# Substitutions in a minibinder against pilus assembly protein PilZ

The target is pilus assembly protein PilZ from Gemmobacter.

Target sequence: MLAAVPAVADPRITCRGPEGGHLGAGPACSSLTGLLAGRNVVVTLQLTRDEPQALAGRLIWQTTGGMVSGPIVEVTSADRPLDRRAGERLARGLVQVSDLP

Starting binder sequence: GYLIAAIEMQNGGERFYRRFYFPFRGNQQAEVEVEVEAQVEAQVQATPGQSPEARRILRKILKLAPEERSEFSKIRLTMRFVP

Folding the sequences together gives this model.
Amino acid sequence: MLAAVPAVADPRITCRGPEGGHLGAGPACSSLTGLLAGRNVVVTLQLTRDEPQALAGRLIWQTTGGMVSGPIVEVTSADRPLDRRAGERLARGLVQVSDLP
Amino acid sequence: GYLIAAIEMQNGGERFYRRFYFPFRGNQQAEVEVEVEAQVEAQVQATPGQSPEARRILRKILKLAPEERSEFSKIRLTMRFVP
């Protein structure tokens, strides 16, 4: 048998955020995991703000040339505290702009 | 410096913003403002002073996920350079 079926690669995702943050990294991390399903990447999601009306962070990922930090993305609400959907919006924005392999 | 892009998105009177902070080494002082329908992929037009990098960023951030397109009716985008 000469043909081999490549193993399905799962991403290696680490998520971090400020202690005592409003939403925590969970919602963004869960969304990111879904968005990156099947991709062979090593990625850290680092939250930089986690406040009632602002959630922000960046992706940091491994390349053959070393670690790369992506642009910061920030999600804010003018009128009410953020909910779990803010995590989804953050994760989408991060993947959208981070040029992951 | 930084190139800051901000998207204002509206749903039933609630306003949400998504901001992108890109490291940027140019001296462009131009601002760009675009309003688009969420259901239609926007075309980015060149303006005097607008860099190719700014246009690429605009095209990149104006691509909405299907669920976002169905949730929001209008999107307003601004971009500006912060030294």

All structures and outcomes here are computed predictions, and none has been measured in an assay.

## The second helix and second strand of the binder

The first candidate, L62M/A65R, is predicted to be a weaker binder than the starting design. Both substitutions lie in the binder's second helix, at the margin of the interface. L62 grazes target Q96, whereas M62 has no lasting contact, and position 65 only brushes target R92 as either alanine or arginine. These small differences do not explain the result. The starting design remains the parent sequence, meaning the best design so far, from which each new candidate is made.

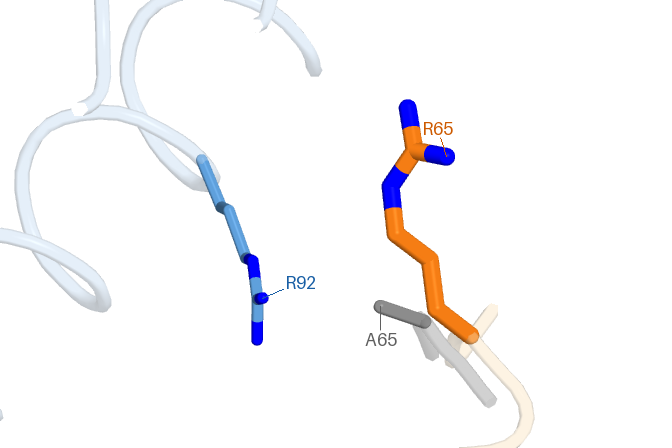
Binder substitution A65R near target R92, with the old side chain in gray, the new one in orange and the target in blue. These views use one predicted model apiece and draw its polar contacts as dashes; the text follows the consensus of the predictions, so the two can differ.

E14R/R18Q, in the binder's second strand, is predicted to be helpful. Q18 keeps the contacts of the arginine it replaces, resting on target V73 and V75 and hydrogen bonding to the backbone of target R89. Position 14 still lies against target R80, but a salt bridge gives way to a pairing of like charges. In the helix, binder L64 settles onto target G93 and Q96, binder E68 gains a salt bridge with target R89, and binder K63 loses a backbone hydrogen bond to target Q96. Removing a positive charge beside target R89 may contribute, although neither substitution is tested alone. Both enter the parent sequence.

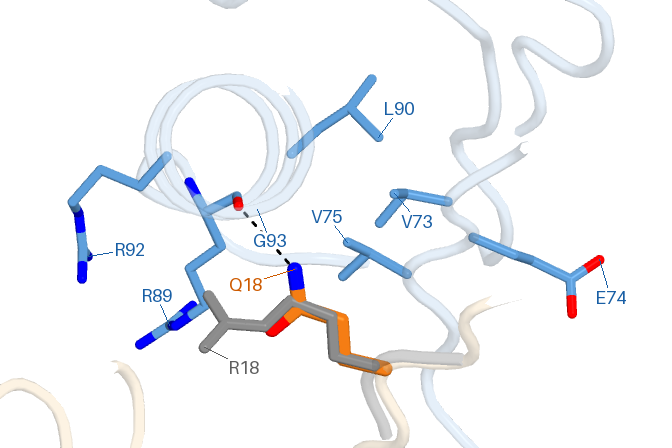
Binder substitution R18Q among target V73, V75, R89 and their neighbors.

## The strand pairing along target I72 to A78

With R19N/Y21R, the design is expected to be a much weaker binder. In the parent sequence, the backbones of binder R19 and Y21 pair with target E74 and I72, joining the two proteins strand to strand. The R19 side chain adds a salt bridge to target E74 and a hydrogen bond to target T76, while Y21 covers target I72 and hydrogen bonds to target E74. The candidate cannot be placed reliably on the target, so its new contacts are unknown, and it is dropped.

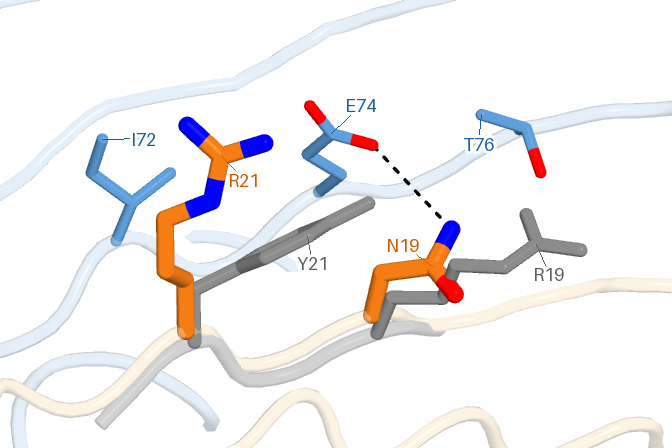
Binder substitutions R19N/Y21R with target I72, E74 and T76.

Y21K/K60S is predicted to be very harmful. It removes the ring that lies on target I72, along with the helix lysine that makes a backbone hydrogen bond to target Q96 and a salt bridge with target D99. Again no dependable binding geometry emerges. Weakening the strand and helix contacts at once is a plausible cause, and the parent sequence stands.

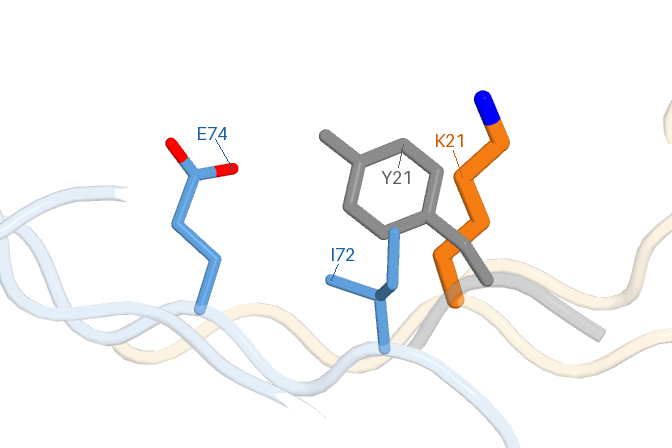
Binder substitution Y21K beside target I72 and E74.

The candidate Y21R/I75F is expected to bind far more weakly. R21 preserves the backbone pairing with target I72, but loses the tyrosine's packing on that residue and its hydrogen bond to target E74. Binder R19 also lets go of target T76, while binder F16 gains contact with target D83. Binder position 75, in the fourth strand, has no persistent target contact in either form. The cost could therefore reflect the missing ring in this background, an effect of F75 on the binder's fold, or both. Neither substitution is kept.

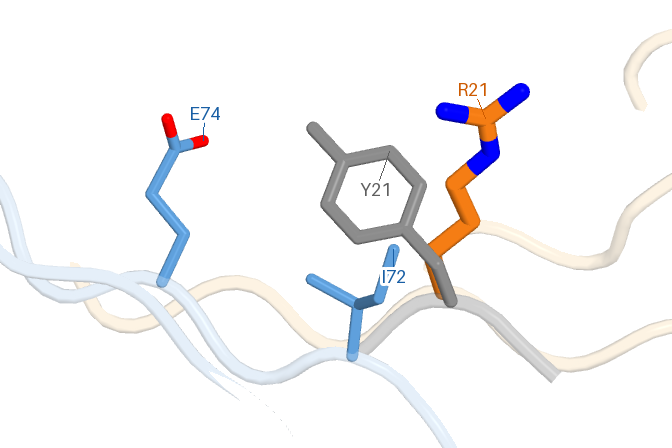
Binder substitution Y21R beside target I72 and E74.

Q18Y/E67R is predicted to give a stronger binder. Y18 retains the packing on target V73 and V75 and the hydrogen bond to the backbone of target R89, and now also lies against that arginine. Tyrosine plausibly suits this spot because it offers a broad ring to the valines and the arginine's aliphatic stem while retaining a polar tip. R67 presses on target R92 despite their like charges. Binder R19 loses its hydrogen bond to target T76, and binder F20 its contact with target G93. The credit cannot be divided, and the pair is carried forward.

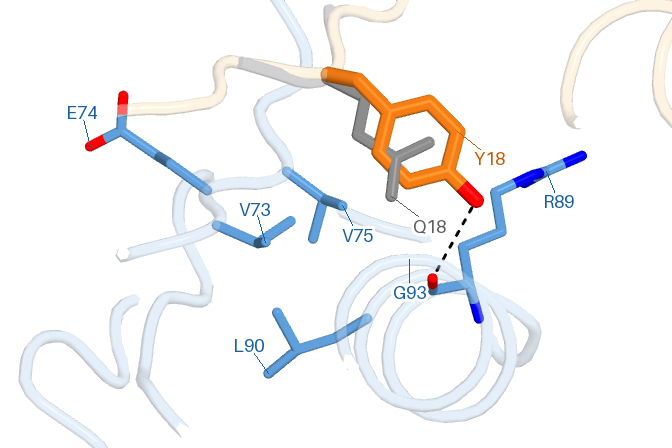
Binder substitution Q18Y among target V73, V75, R89 and their neighbors.

Y18Q/Y21R is predicted to be harmful. Returning to glutamine gives up the packing on target R89, and R21 again keeps only its backbone pairing with target I72. A close approach between the like charges of binder E71 and target D83 disappears, but apparently does not offset the removal of two aromatic rings. The parent sequence keeps both tyrosines.

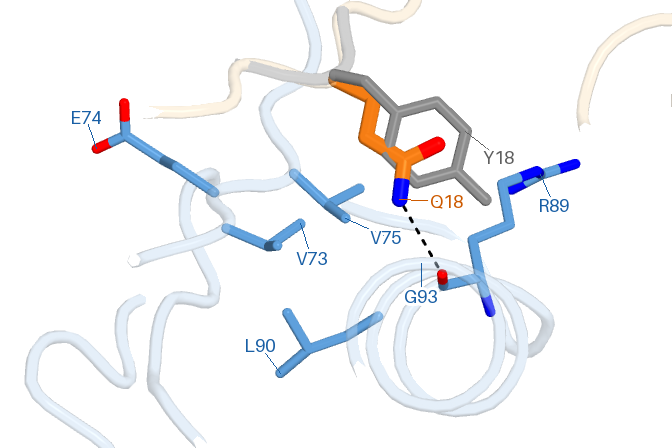
Binder substitution Y18Q with target V73, V75 and R89.

## The helix near target Q96 and D99

For K60R/L64A, the prediction is a much weaker binder. L64 spans target R92, G93 and Q96, whereas alanine reaches only target Q96. Because glycine has no side chain, target G93 probably leaves a hollow that a large hydrophobic residue can fill. R60 shifts onto target V97 and hydrogen bonds to its backbone, abandoning the lysine's links to target Q96 and D99. Binder R15 also loses its salt bridge with target D79. The candidate is set aside.

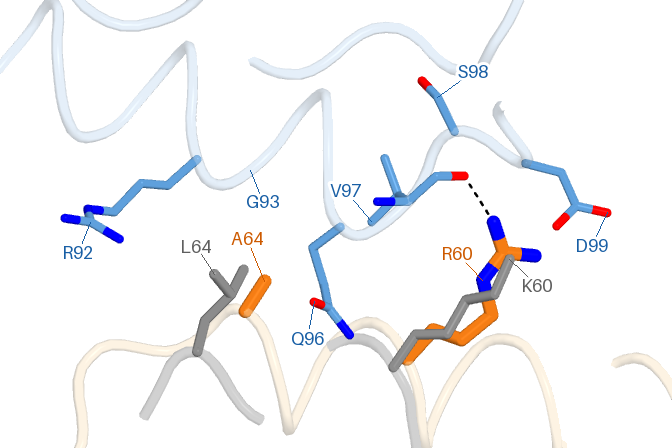
Binder substitutions K60R/L64A facing target R92, G93, Q96, V97 and D99.

Combining Y17T with K60Y is predicted to be strongly harmful. T17 maintains the backbone pairing with target T76, but Y60 merely skims target Q96 and has no charge to offer target D99. Along the strand, binder R15 loses its packing on target A78 and its salt bridge with target D79, and binder Y18 comes away from target V73. Either substitution could contribute to this loosening, and neither is retained.

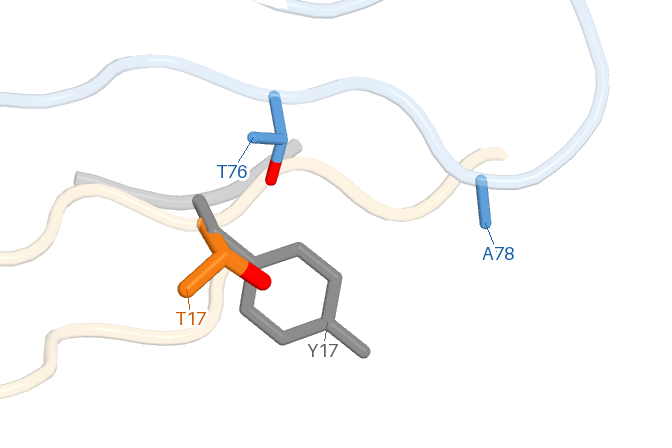
Binder substitution Y17T near target T76 and A78.

A65I/P66E is expected to make a stronger binder. Neither helix position holds a contact with the target before or after. Elsewhere, binder R15 loses its salt bridge with target D79, while two like-charge encounters recede: binder R67 with target R92, and binder E71 with target D83. The contacts offer no clear explanation. One possibility is a more regular helix, since proline lacks the backbone amide hydrogen used in helical hydrogen bonds. Both substitutions join the parent sequence.

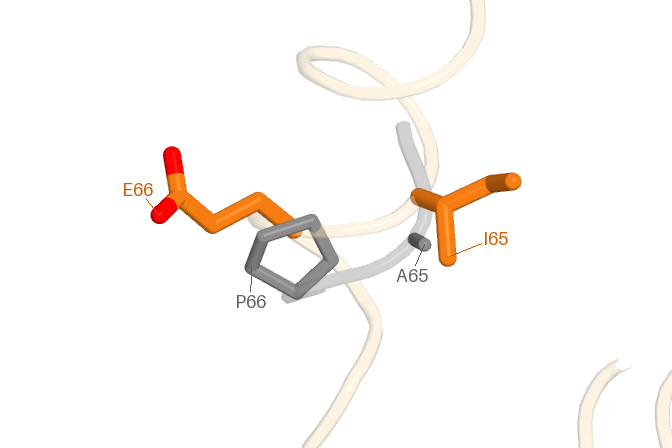
Binder substitutions A65I/P66E, with no target residue near enough to be drawn.

## The strand surface around target E74

N11R/R19N is predicted to be harmful. N19 keeps the backbone pairing with target E74, but replaces the salt bridge with a neutral side chain's hydrogen bond. In the first strand, position 11 goes from having no regular contact to placing a positive charge near target R85. Repulsion there may add to any cost of the lost salt bridge. The parent sequence is unchanged.

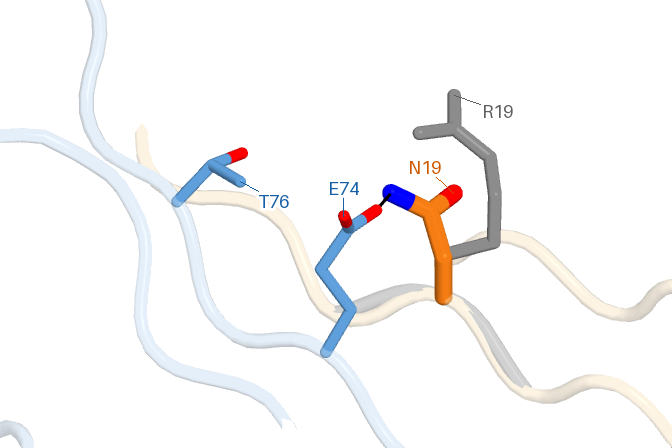
Binder substitution R19N opposite target E74 and T76.

R19N/Y21R, now made in the current parent sequence, is predicted to be harmless, with about the same performance. Both backbone pairings survive and N19 hydrogen bonds to target E74, although the salt bridge and the packing on target I72 are gone. The same pair was very damaging before Q18Y/E67R and A65I/P66E were adopted, which suggests that the improved background depends less on these two side chains. With no gain, the candidate is not carried forward.

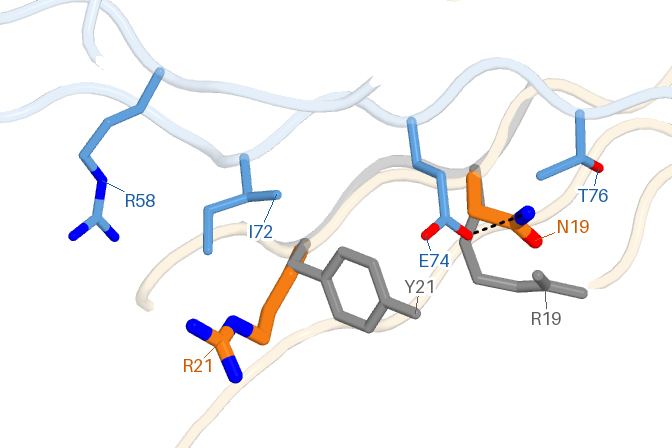
Binder substitutions R19N/Y21R with target R58, I72, E74 and T76.

## Contacts along the target helix

The E35L/K63N candidate is expected to be a weaker binder. Position 35, in the third strand, has no sustained contact with the target, and position 63 only grazes target Q96 with either side chain. Binder R15 even regains its salt bridge with target D79, so the contacts do not account for the decline. Both substitutions are discarded.

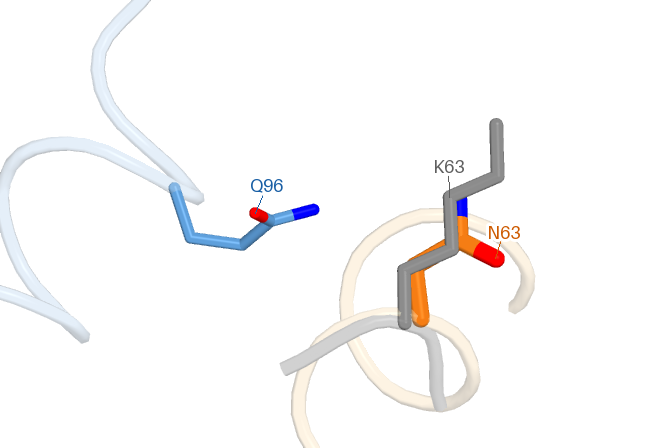
Binder substitution K63N near target Q96.

E68R/F72L is predicted to be severely harmful. E68 lies against target R89 and forms a salt bridge with it. R68 finds a salt bridge with target E88, but sits close to the positive charges of target R85, R89 and R92. Binder E71 loses its own bridge to target R89, and loop position 72 loses a faint contact with that residue. Charge reversal beside this arginine cluster is a likely cause, though it is not isolated. A new hydrogen bond from binder R14 to the backbone of target P81 does not rescue the candidate, which is dropped.

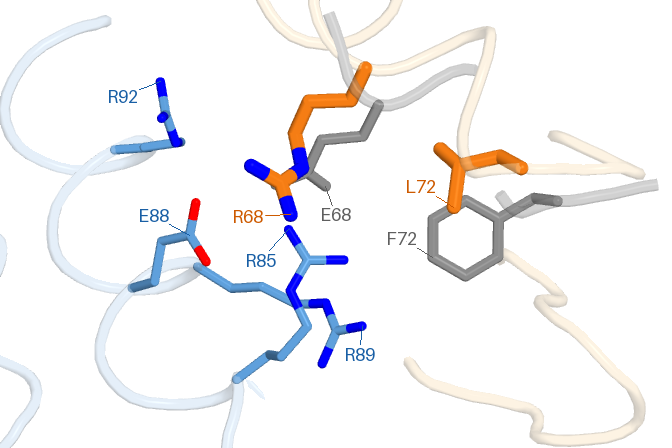
Binder substitutions E68R/F72L facing target R85, E88, R89 and R92.

A weaker binder is predicted for K63R/R67L. Position 63 remains in glancing contact with target Q96. R67 has no settled contact in this parent sequence, and L67 only brushes target Q96. These marginal contacts leave the outcome unexplained, and the parent sequence stays as it is.

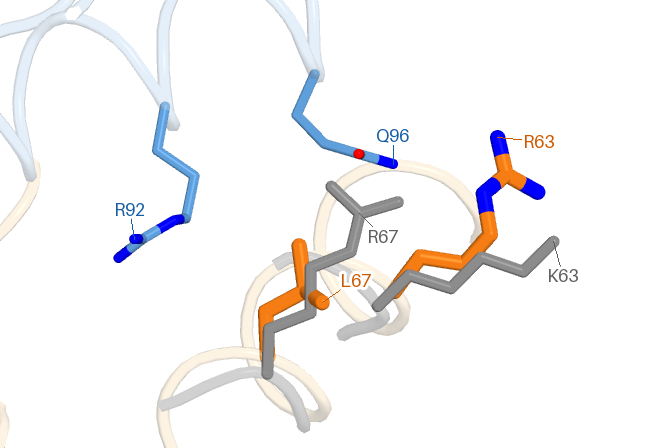
Binder substitutions K63R/R67L near target R92 and Q96.

Y18R/R67E, which restores two starting residues, is predicted to be harmful. R18 still rests on target V73 and V75 and hydrogen bonds to the backbone of target R89, but lacks the tyrosine's packing on that arginine. Position 67 stays out of regular contact. Binder L64 loses target G93, and binder E68 loses its salt bridge with target R89. New contacts from binder F20, Y21 and E71 to target G93, E74 and R92, respectively, do not compensate. The result is consistent with a preference for tyrosine at position 18, and the reversions are not kept.

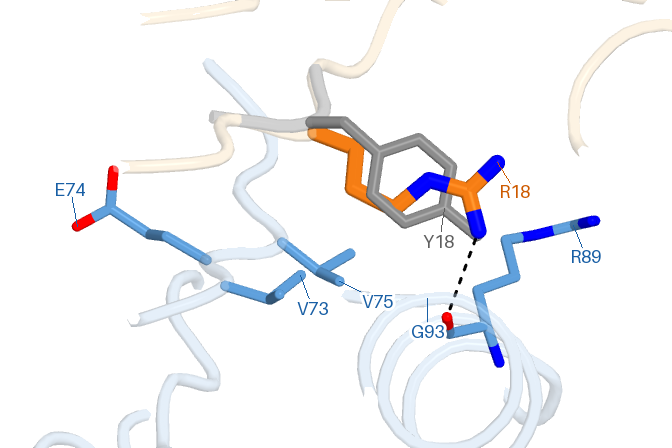
Binder substitution Y18R among target V73, E74, V75, R89 and G93.

With L64F/E68S, binding is expected to be weaker. F64 covers target G93 and Q96 but, unlike leucine, not target R92. The short, neutral S68 loses both the packing and the salt bridge with target R89. Although binder F20 gains contact with target G93, the looser hold on the two arginines probably matters more. L64 and E68 remain in the parent sequence.

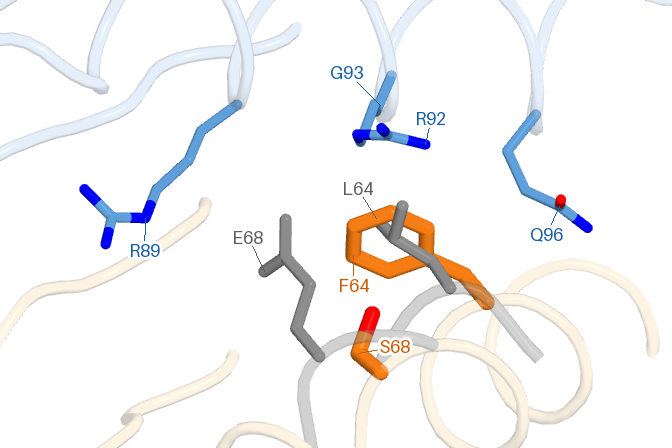
Binder substitutions L64F/E68S facing target R89, R92, G93 and Q96.

## The strand near target S77 and A78

G13H/R15Y is predicted to be harmful. Loop position 13 makes no lasting target contact either way. R15 pairs its backbone with target A78, whereas Y15 only skims target S77 and A78. This suggests that the end of the strand pairing frays, and shows how a backbone contact can be lost when only side chains are exchanged. The candidate is not adopted.

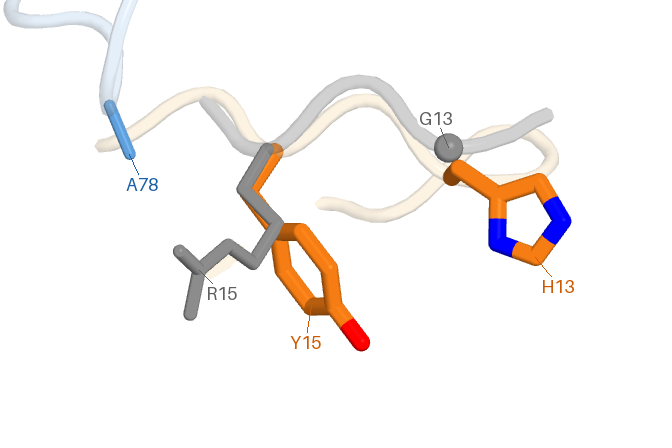
Binder substitutions G13H/R15Y near target A78.

F16H/K60R is expected to yield a weaker binder. F16 packs against target S77 and R89, while the smaller, more polar histidine makes only light contact with target T76, D83 and R89. Here R60 preserves the backbone hydrogen bond to target Q96 and the salt bridge with target D99. The contacts thus point toward position 16, although an effect of K60R cannot be excluded. The parent sequence is retained.

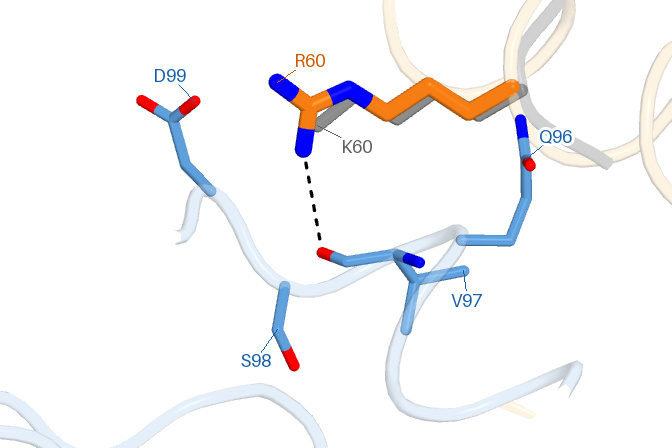
Binder substitution K60R beside target Q96, V97, S98 and D99.

## The interface as a whole

The best design overall is the candidate that introduced A65I/P66E. It differs from the start by E14R/R18Y/A65I/P66E/E67R and is predicted to be a much stronger binder, with a confidently modelled interface.

Final binder sequence: GYLIAAIEMQNGGRRFYYRFYFPFRGNQQAEVEVEVEAQVEAQVQATPGQSPEARRILRKILKLIERERSEFSKIRLTMRFVP

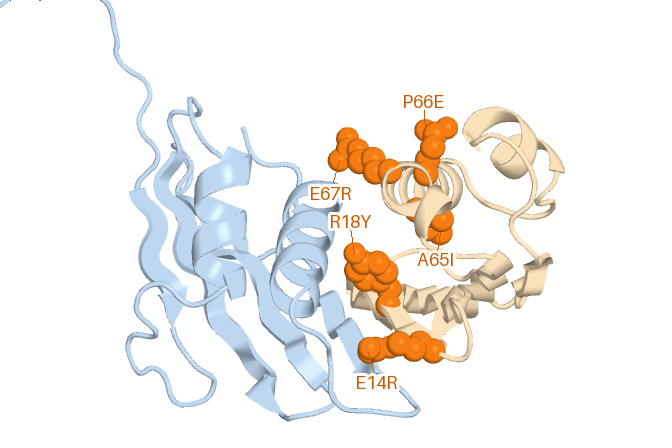
The final complex, with the target in pale blue, the binder in pale orange and the side chains that differ from the start as orange spheres.

The predictions favor a binder that pairs a strand with the target and lays a helix alongside it. The backbones of binder residues 15, 17, 19 and 21 pair with target A78, T76, E74 and I72. The alternating positions carry aromatic side chains: F16 on target S77 and R89, Y18 on target V73, V75 and R89, F20 on target V73 and V97, and F22 on target P71 and V97. Candidates with tyrosine at position 18 fare better than those with glutamine or arginine, always with a second substitution involved, while F20 and F22 are never varied. Binder R19 and Y21 complement target E74 and I72, but are replaceable together in the improved background.

On the helix, the predictions favor lysine at position 60, which joins binder R56 in pairing with target D99, and leucine at position 64 over target G93. They also favor acidic residues facing the target's arginines, with E68 bridging to target R89 and the unvaried E71 to target R85 and R89. R14, which ends up paired with target D83, and the I65, E66 and R67 segment belong to the favored design, although their individual contributions are unresolved. The changes to avoid, as judged from paired substitutions, are a positive charge at position 68 or 11 near the target's arginine cluster, loss of the acid at 68, replacement of K60 or L64, and loss of the packing at positions 16 and 18 or of the backbone pairing at position 15.